Antibody variants against the 2-oxoglutarate carboxylase large subunit from Bacteroidia

The site on this 2-oxoglutarate carboxylase large subunit posed a mixed chemical problem. Its short strands and loops placed glutamates and lysines beside hydrophobic side chains and exposed backbone. A binder covering such a surface has to replace the water it strips from polar groups while fitting closely against the nonpolar ones.

The target, possibly a single domain of the subunit: MEKKHQQEEYVDFVVTARKYKTLLTAKYKSRPMWHKPSAGDVVSHLPGTIIKIMVEEGQAVEAGQLLLIHEAMKMQNRVVAPISGVVVELNVKEGDKITKNHLMVKIESK

The starting antibody Fv: VH: EVQLVQSGAEVKKPGSSVKVSCKASGYTFTDYVISWVRQAPGQGLEWMGVINLARGKINYAQKFQGRVTITADESTSTAYMELSSLRSEDTAVYYCARRVITRPMGYDYWGQGTLVTVSS VL: NFMLTQPHSVSESPGKTVTISCTRSSGSSTIGIVQWYQQRPGSAPTTVIYEDDKRPSGVPDRFSGSIDSSSNSASLTISGLKTEDEADYYCQSRDTSTKAYVFGGGTKLTVL

Computed backbone of the complex, before any changes:
């Protein structure tokens, strides 16, 4: 293992898990297609409020596993993982009021 | 079988740094995260930061940002916490603790603790 | 950002039931996932409850956890108190805005 500080350590670990995303954003100026659609993208279908988050970035999850509770139209909805993989983005925090089509969680398989 | 064995007690002068080690054994090092938690004498637990070894992510408590550095060496299954610019208030027992990556469980194993005393 | 408030101390007789509260400070969010830790004098903490209400293997079922979302609080309940339950108890939750873990101030349980 390298003895370099957290910058290089972070890059080593992140490159293993996230190299695709980093290269894509650098190539397309400031706002390309912000994210490519994928099976691991967990997108809100209604506006609402994030009530409780059950996972964190870097966590391995299985398909069907509860990720968060989203209150929309006065109903609390269980938002589950569509695939097994690792949570590589968690783009919400508890208490957030989000719009429709917000990318809440991104899961990469493996 | 699972063990987290920390380095021994240290006495440090104000302004210096300390690096505490936490050697893991009995499990696959990269299946877990390691957190560092301290406890000043007679006080409660205080979270300092975490390293996720599989993903290379490190998060620090804001109070320690800029003074704490958490690292790990996979070849020796050892995590390290370094705290710089020590003050008397940093006198505490420092613990490492592991948590499984796959679930938001509590820490299932803790190191024995390392007393760091900061005095002149 | 947020704080977890616990009573400073609680006491109760052997065989009785005690409940230790853990309340998230006011804010726009509910209390998140809560863990509870037991720390006996001179020892490292151990987990007695994780994910709100689950017990690790080896923790007796007289330890239970619960959440009250309406009051942003969690509770650790210990029934059938034994003298070996005398310890400090800490709740813990995650601040999802800062990605930090927050411990409550701790509760000293005395079994008289």
């Amino acid at each position: 293992m390298e003895k370099k500080h957290q910058q290089e350590e972070y890059v080593d670990f992140v490159v293993t898990a996230r190299k695709y995303k980093t290269l894509l954003t650098a190539k397309y100026k400031s706002r390309p297609m912000w994210h490519k659609p994928s099976a691991g993208d967990v997108v809100s279908h209604l506006p609402g409020t994030i009530i409780k988050i059950m996972v964190e970035e870097g966590q391995a999850v299985e398909a069907g596993q509860l990720l968060l509770i989203h209150e929309a139209m006065k109903m609390q909805n269980r938002v589950v993982a569509p695939i097994s993989g690792v949570v590589v983005e968690l783009n919400v925090k508890e208490g957030d009021k989000i719009t429709k089509n917000h990318l809440m969680v991104k899961i990469e398989s493996k | 079988e699972v063990q987290l064995v920390q380095s021994g007690a240290e006495v440090k002068k104000p302004g210096s740094s300390v690096k505490v080690s936490c050697k893991a054994s009995g499990y696959t090092f990269t299946d877990y995260v390691i957190s560092w938690v301290r406890q000043a004498p007679g006080q409660g637990l205080e979270w300092m930061g975490v390293i996720n070894l599989a993903r290379g992510k490190i998060n620090y408590a804001q109070k320690f940002q800029g003074r704490v550095t958490i690292t790990a060496d996979e070849s020796t299954s050892t995590a390290y916490m370094e705290l710089s610019s020590l003050r008397s208030e940093d006198t505490a027992v420092y613990y490492c603790a592991r948590r499984v990556i796959t679930r938001p469980m509590g820490y299932d194993y803790w190191g024995q603790g390392t007393l760091v005393t900061v005095s002149s | 950002n947020f704080m977890l408030t616990q009573p400073h101390s609680v006491s109760e007789s052997p065989g009785k039931t005690v409940t230790i509260s853990c309340t998230r400070s006011s804010g726009s969010s509910t209390i998140g996932i809560v863990q509870w830790y037991q720390q006996r004098p001179g020892s490292a903490p151990t987990t007695v409850i994780y994910e709100d209400d689950k017990r690790p293997s080896g923790v007796p079922d007289r330890f239970s956890g619960s959440i009250d979302s309406s009051s942003n609080s969690a509770s650790l309940t210990i029934s059938g108190l034994k003298t070996e339950d005398e310890a400090d108890y800490y709740c813990q939750s995650r601040d999802t805005s800062t990605k930090a873990y927050v411990f409550g101030g701790g509760t000293k349980l005395t079994v008289l």

All structures and binding outcomes here were computed, not measured. H: and L: mark the antibody's heavy and light chains, and unprefixed residues belong to the target. Numbering runs sequentially along each chain rather than by an antibody scheme.

In the starting model, the first lead, H:Arg99 and L:Arg94 formed salt bridges with Glu56, and L:Tyr101 hydrogen bonded to it. The third heavy-chain loop lay against Gln59 and Ala60, while the first light-chain loop reached Lys52, Met54 and Glu94.

Design 1. Changing L:arginine 94 to lysine ranked worse than the start. L:Arg94 had rested against Glu56 and paired with its charge, but the variant could not be placed reliably on the target. Lysine keeps the charge, so the loss may have come from giving up arginine's flat guanidinium group, which can donate hydrogen bonds across a wider span.

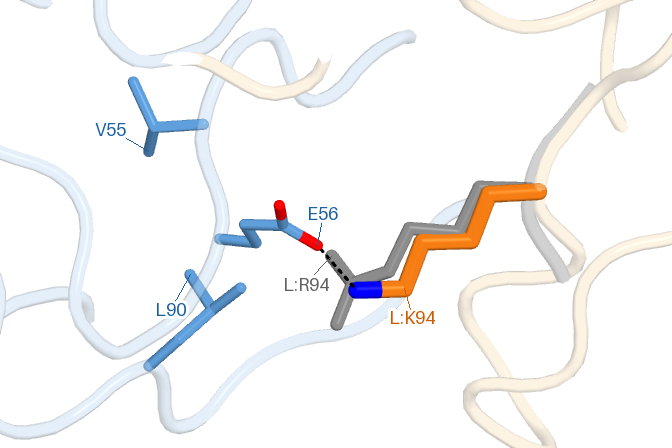
L:arginine 94 to lysine beside Val55, Glu56 and Leu90, with the old side chain gray, the new one orange and target residues blue. These views use one predicted model apiece and draw its polar contacts as dashes; the description keeps to bonds found in a majority of the models.

Design 2. With L:isoleucine 33 changed to tryptophan, the antibody was predicted to bind far more weakly. L:Ile33 had nestled against Lys52 and Met54. No dependable arrangement emerged for the variant, though a plausible reading was that the indole needed more room than this spot offered.

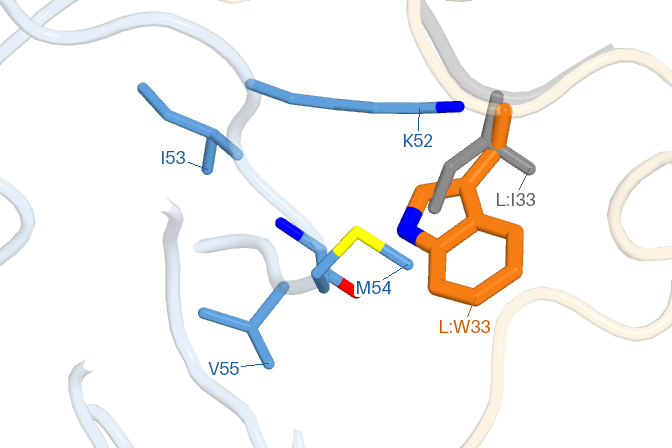
L:isoleucine 33 to tryptophan, laid onto the earlier pose near Lys52, Ile53, Met54 and Val55.

Design 3. H:asparagine 52 to threonine, together with L:isoleucine 33 to alanine, ranked far worse. H:Asn52 had hydrogen bonded to the Gly58 backbone, which the shorter threonine might not reach, and alanine offered less surface to Lys52 and Met54. The modelled complex was too uncertain to check either idea, and neither edit could be blamed alone.

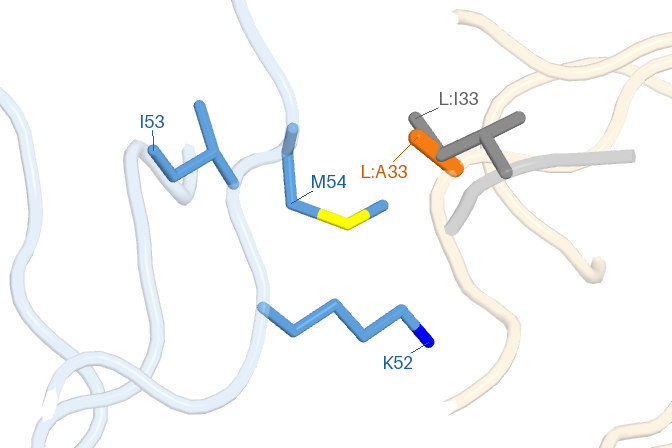
L:isoleucine 33 to alanine, with Lys52, Ile53 and Met54.

Design 4. Combining H:threonine 102 to serine, H:proline 104 to tyrosine and L:arginine 94 to isoleucine gave much weaker predicted binding. H:Thr102 had made a backbone hydrogen bond to Gln59 and leaned on Ala60, while H:Pro104 had only grazed Met54 and Gln59. Isoleucine could not replace the salt bridge from L:Arg94 to Glu56. That was a likely cost, but the edits came together and yielded no trustworthy structure.

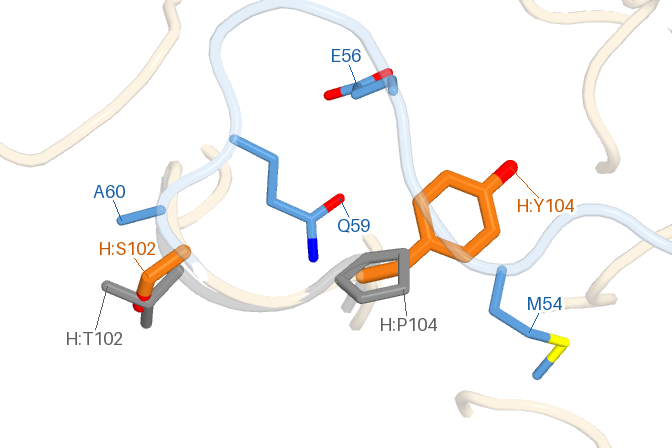
H:threonine 102 to serine and H:proline 104 to tyrosine, overlaid on the earlier pose with Met54, Glu56, Gln59 and Ala60.

Design 5. The edit of L:glycine 32 to tyrosine ranked far worse than the current lead, still the starting antibody. L:Gly32 had just brushed Lys52 and Glu94, and the tyrosine's contacts could not be established. Perhaps the ring did not fit with the antibody seated as it was.

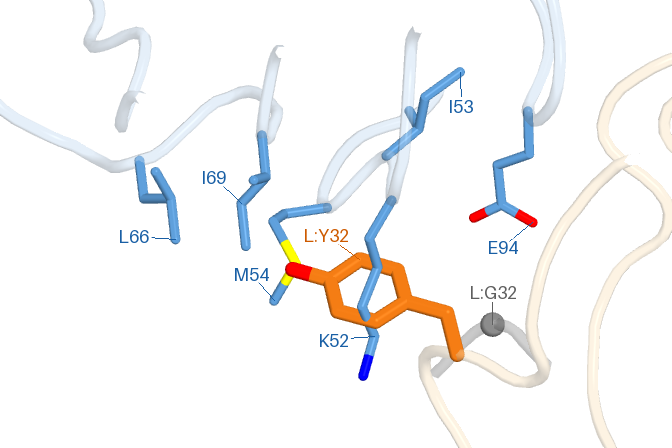
L:glycine 32 to tyrosine, placed on the earlier pose near Lys52, Ile53, Met54 and Glu94.

Design 6. Switching L:isoleucine 33 to tyrosine made predicted binding far weaker. Once more, no credible complex replaced the isoleucine's fit against Lys52 and Met54. Both aromatic replacements had now fared badly, as had the design containing alanine, suggesting a preference for a medium-sized aliphatic side chain.

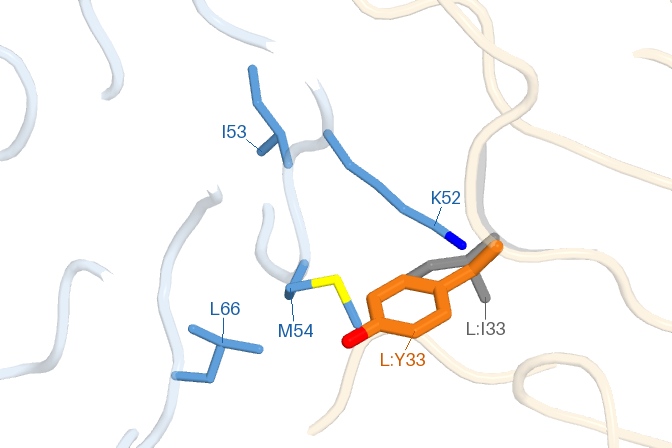
L:isoleucine 33 to tyrosine, superimposed on the earlier pose beside Lys52, Ile53, Met54 and Leu66.

Design 7. Changing L:serine 28 to valine left the ranking about the same. Neither residue held a steady contact with the target, which probably explained the tolerance. The antibody shifted and H:Ile101 gained a backbone-to-backbone hydrogen bond with Ala60, but the edit was not carried forward.

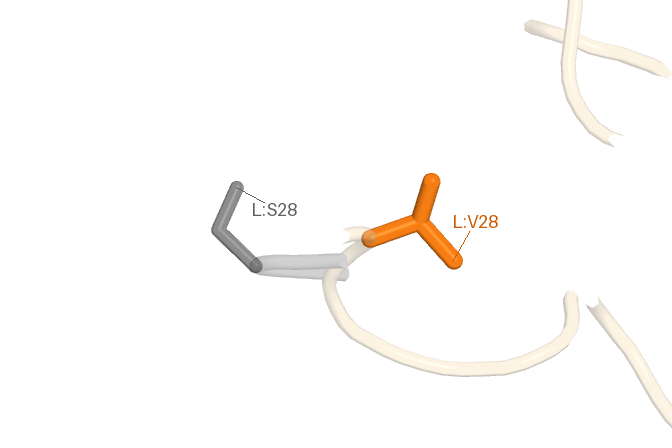
L:serine 28 to valine, with the old binder laid onto the new pose and no target residue close enough to draw.

Design 8. With H:asparagine 52 to tyrosine, H:lysine 57 to isoleucine and H:valine 100 to proline, the antibody was predicted to bind far more tightly and became the current lead. H:Tyr52 lay against Glu56 and hydrogen bonded to it, replacing the bond to Gly58. The salt bridge from H:Lys57 to Glu57 disappeared, and neither H:Ile57 nor H:Pro100 touched the target consistently, nor had H:Val100.

The antibody also settled differently. L:Arg94 gained hydrogen bonds to the backbone of Ile53 and Val55, and H:Ile101 bonded backbone to backbone with Ala60. Meanwhile H:Arg55 left Gly58 and Val86, and H:Ile101 left Gln59. Proline may have steadied the third heavy-chain loop, but the gain could only be credited to the edits as a group.

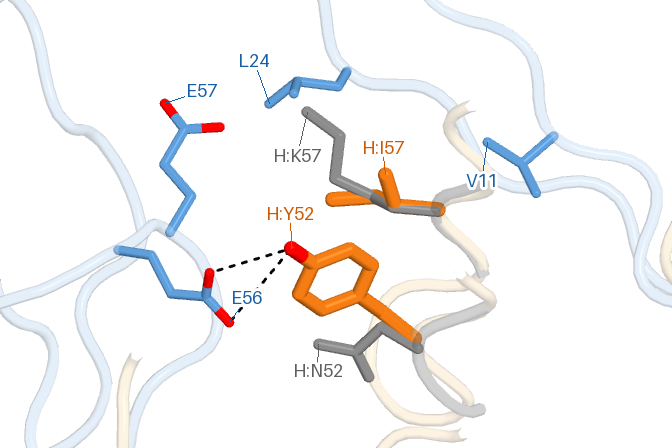
H:asparagine 52 to tyrosine and H:lysine 57 to isoleucine near Glu56 and Glu57, with the old binder laid onto the new pose.

Design 9. L:glycine 32 to tyrosine, now made in design 8, ranked better and was kept. Where glycine had hardly reached the target, the tyrosine covered Lys52, Met54 and Glu94 and hydrogen bonded to Glu94 and the Ile53 backbone. The antibody moved again, bringing H:Tyr52 against Gly58, H:Pro104 against Gln59 and H:Arg55 into a salt bridge with Glu108. Lys52 lost its contact with L:Ile33 and its salt bridge with L:Asp52. Since the same edit had ranked far worse in design 5, the heavy-chain changes had presumably created a seating that could accommodate the ring.

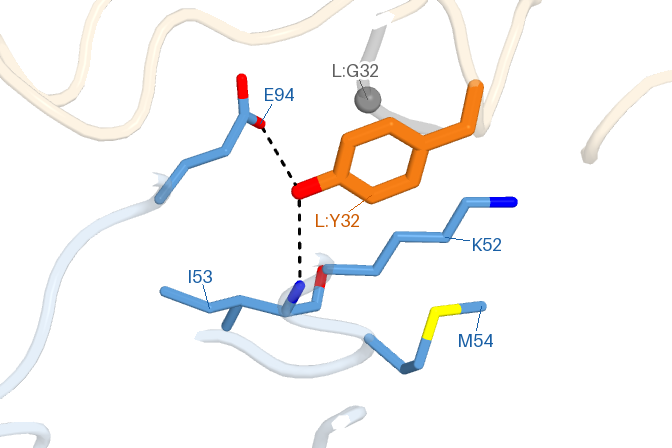
L:glycine 32 to tyrosine among Lys52, Ile53, Met54 and Glu94.

Design 10. Predicted binding was essentially unchanged by H:arginine 55 to methionine, so design 9 remained the current lead. Methionine preserved the packing against Val86 and Val88 but gave up the salt bridge to Glu108. That pairing apparently added little, as often happens when charges are equally well served by water.

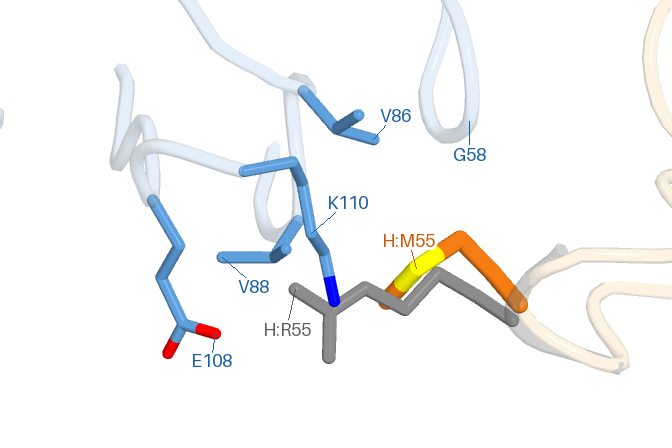
H:arginine 55 to methionine, with Gly58, Val86, Val88, Glu108 and Lys110.

Design 11. Pairing H:tyrosine 52 to asparagine with H:arginine 55 to methionine ranked better, and both edits entered the current lead. H:Tyr52 had lain across Glu56, Glu57 and Gly58, whereas the restored asparagine only skimmed Gly58. H:Met55 again lacked the Glu108 salt bridge, but now reached Gly58 as well as Val86 and Val88, and L:Tyr32 added packing against Ile53. Comparison with design 10 suggested that the smaller H:Asn52 helped when methionine was present, possibly by leaving it room.

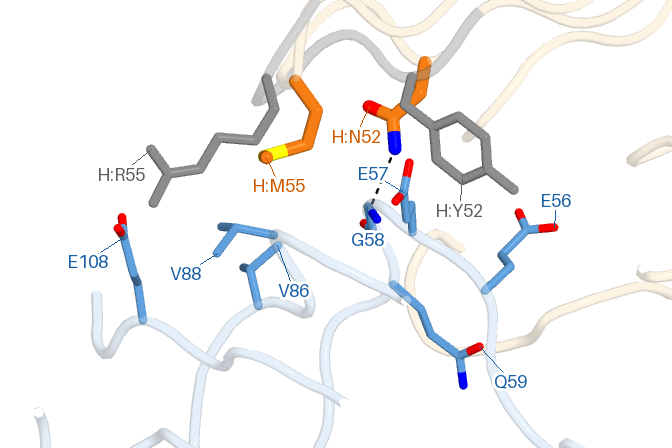
H:arginine 55 to methionine and H:tyrosine 52 to asparagine near Glu56, Glu57, Gly58, Val86 and Val88.

Design 12. The variant carrying H:asparagine 52 to leucine and L:tyrosine 32 to isoleucine was predicted to bind far more weakly. Its position on the target was unresolved. H:Asn52 had made little contact, while L:Tyr32 had spanned Lys52, Ile53, Met54 and Glu94. Losing the ring and hydroxyl was a reasonable explanation, although the leucine might also have interfered.

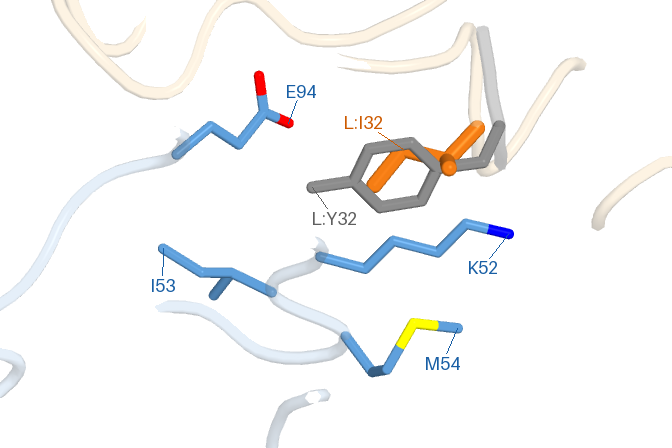
L:tyrosine 32 to isoleucine, set onto the earlier pose with Lys52, Ile53, Met54 and Glu94.

Design 13. Together, H:arginine 99 to lysine, L:threonine 96 to asparagine and L:tyrosine 101 to phenylalanine ranked far worse. H:Lys99 kept the salt bridge to Glu56, but L:Phe101 had no hydroxyl to bond with that carboxylate. L:Asn96 stayed against Ile53 and hydrogen bonded to its backbone instead of that of Glu94. L:Arg94 lost its own bond to Ile53 while gaining packing against Glu56. These modest-looking edits seemed to disturb a closely fitted polar network, though their separate costs were unknown.

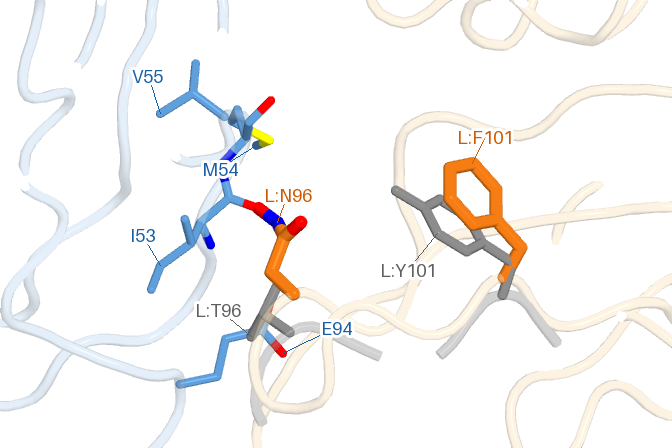
L:threonine 96 to asparagine and L:tyrosine 101 to phenylalanine near Ile53, Met54, Val55 and Glu94, with the old binder overlaid on the new pose.

Design 14. H:threonine 102 to leucine, H:proline 104 to leucine and L:serine 28 to asparagine gave far weaker predicted binding. H:Leu102 touched Ala17, Tyr20 and Ala60 but no longer made the backbone hydrogen bond to Gln59. H:Leu104 met Glu56 and Gln59 where proline had met Val55, and L:Asn28 rested on Gly95, which serine had scarcely reached. As the antibody shifted, H:Ile101 lost both its bond and its packing with Ala60, and L:Tyr32 stopped packing against Glu94. The added side-chain contact apparently could not repay these losses.

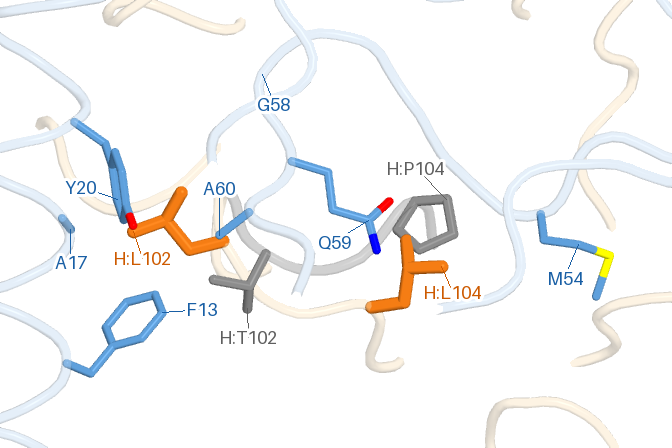
H:threonine 102 to leucine and H:proline 104 to leucine near Ala17, Tyr20, Gln59 and Ala60, with the old binder placed on the new pose.

Design 11 was the best overall and ranked far better than the start, with a confidently modelled interface. It differed from the start by H:Met55, H:Ile57, H:Pro100 and L:Tyr32.

Its sequence: VH: EVQLVQSGAEVKKPGSSVKVSCKASGYTFTDYVISWVRQAPGQGLEWMGVINLAMGIINYAQKFQGRVTITADESTSTAYMELSSLRSEDTAVYYCARRPITRPMGYDYWGQGTLVTVSS VL: NFMLTQPHSVSESPGKTVTISCTRSSGSSTIYIVQWYQQRPGSAPTTVIYEDDKRPSGVPDRFSGSIDSSSNSASLTISGLKTEDEADYYCQSRDTSTKAYVFGGGTKLTVL

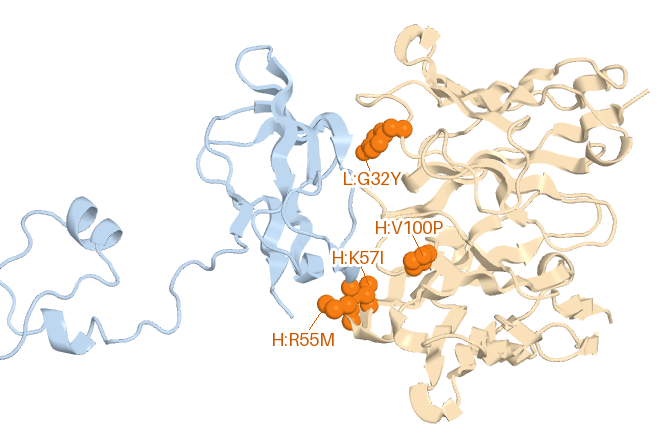
The whole final complex, with the target pale blue, the binder pale orange and side chains that differ from the start as orange spheres.

The predictions favored a binder that surrounded Glu56 with positive charge and hydrogen bond donors, here H:Arg99, L:Arg94 and L:Tyr101. They also favored satisfying the target's backbone, with L:Arg94 bonding to Ile53 and Val55 and L:Thr96 to Glu94, while the main chain of H:Ile101 and H:Thr102 engaged Ala60 and Gln59. Around that polar center, the preferred design put an aliphatic L:Ile33 on Met54 and a flexible, nonpolar H:Met55 on Gly58, Val86 and Val88, beside a small H:Asn52. An aromatic, hydrogen bonding L:Tyr32 suited the surface between Lys52 and Glu94, but helped only in the background containing H:Ile57 and H:Pro100.

The predictions disfavored aromatic replacements for L:Ile33, lysine in place of L:Arg94, and combinations that thinned the hydrogen bonding around Glu56 or traded backbone bonds for hydrophobic bulk.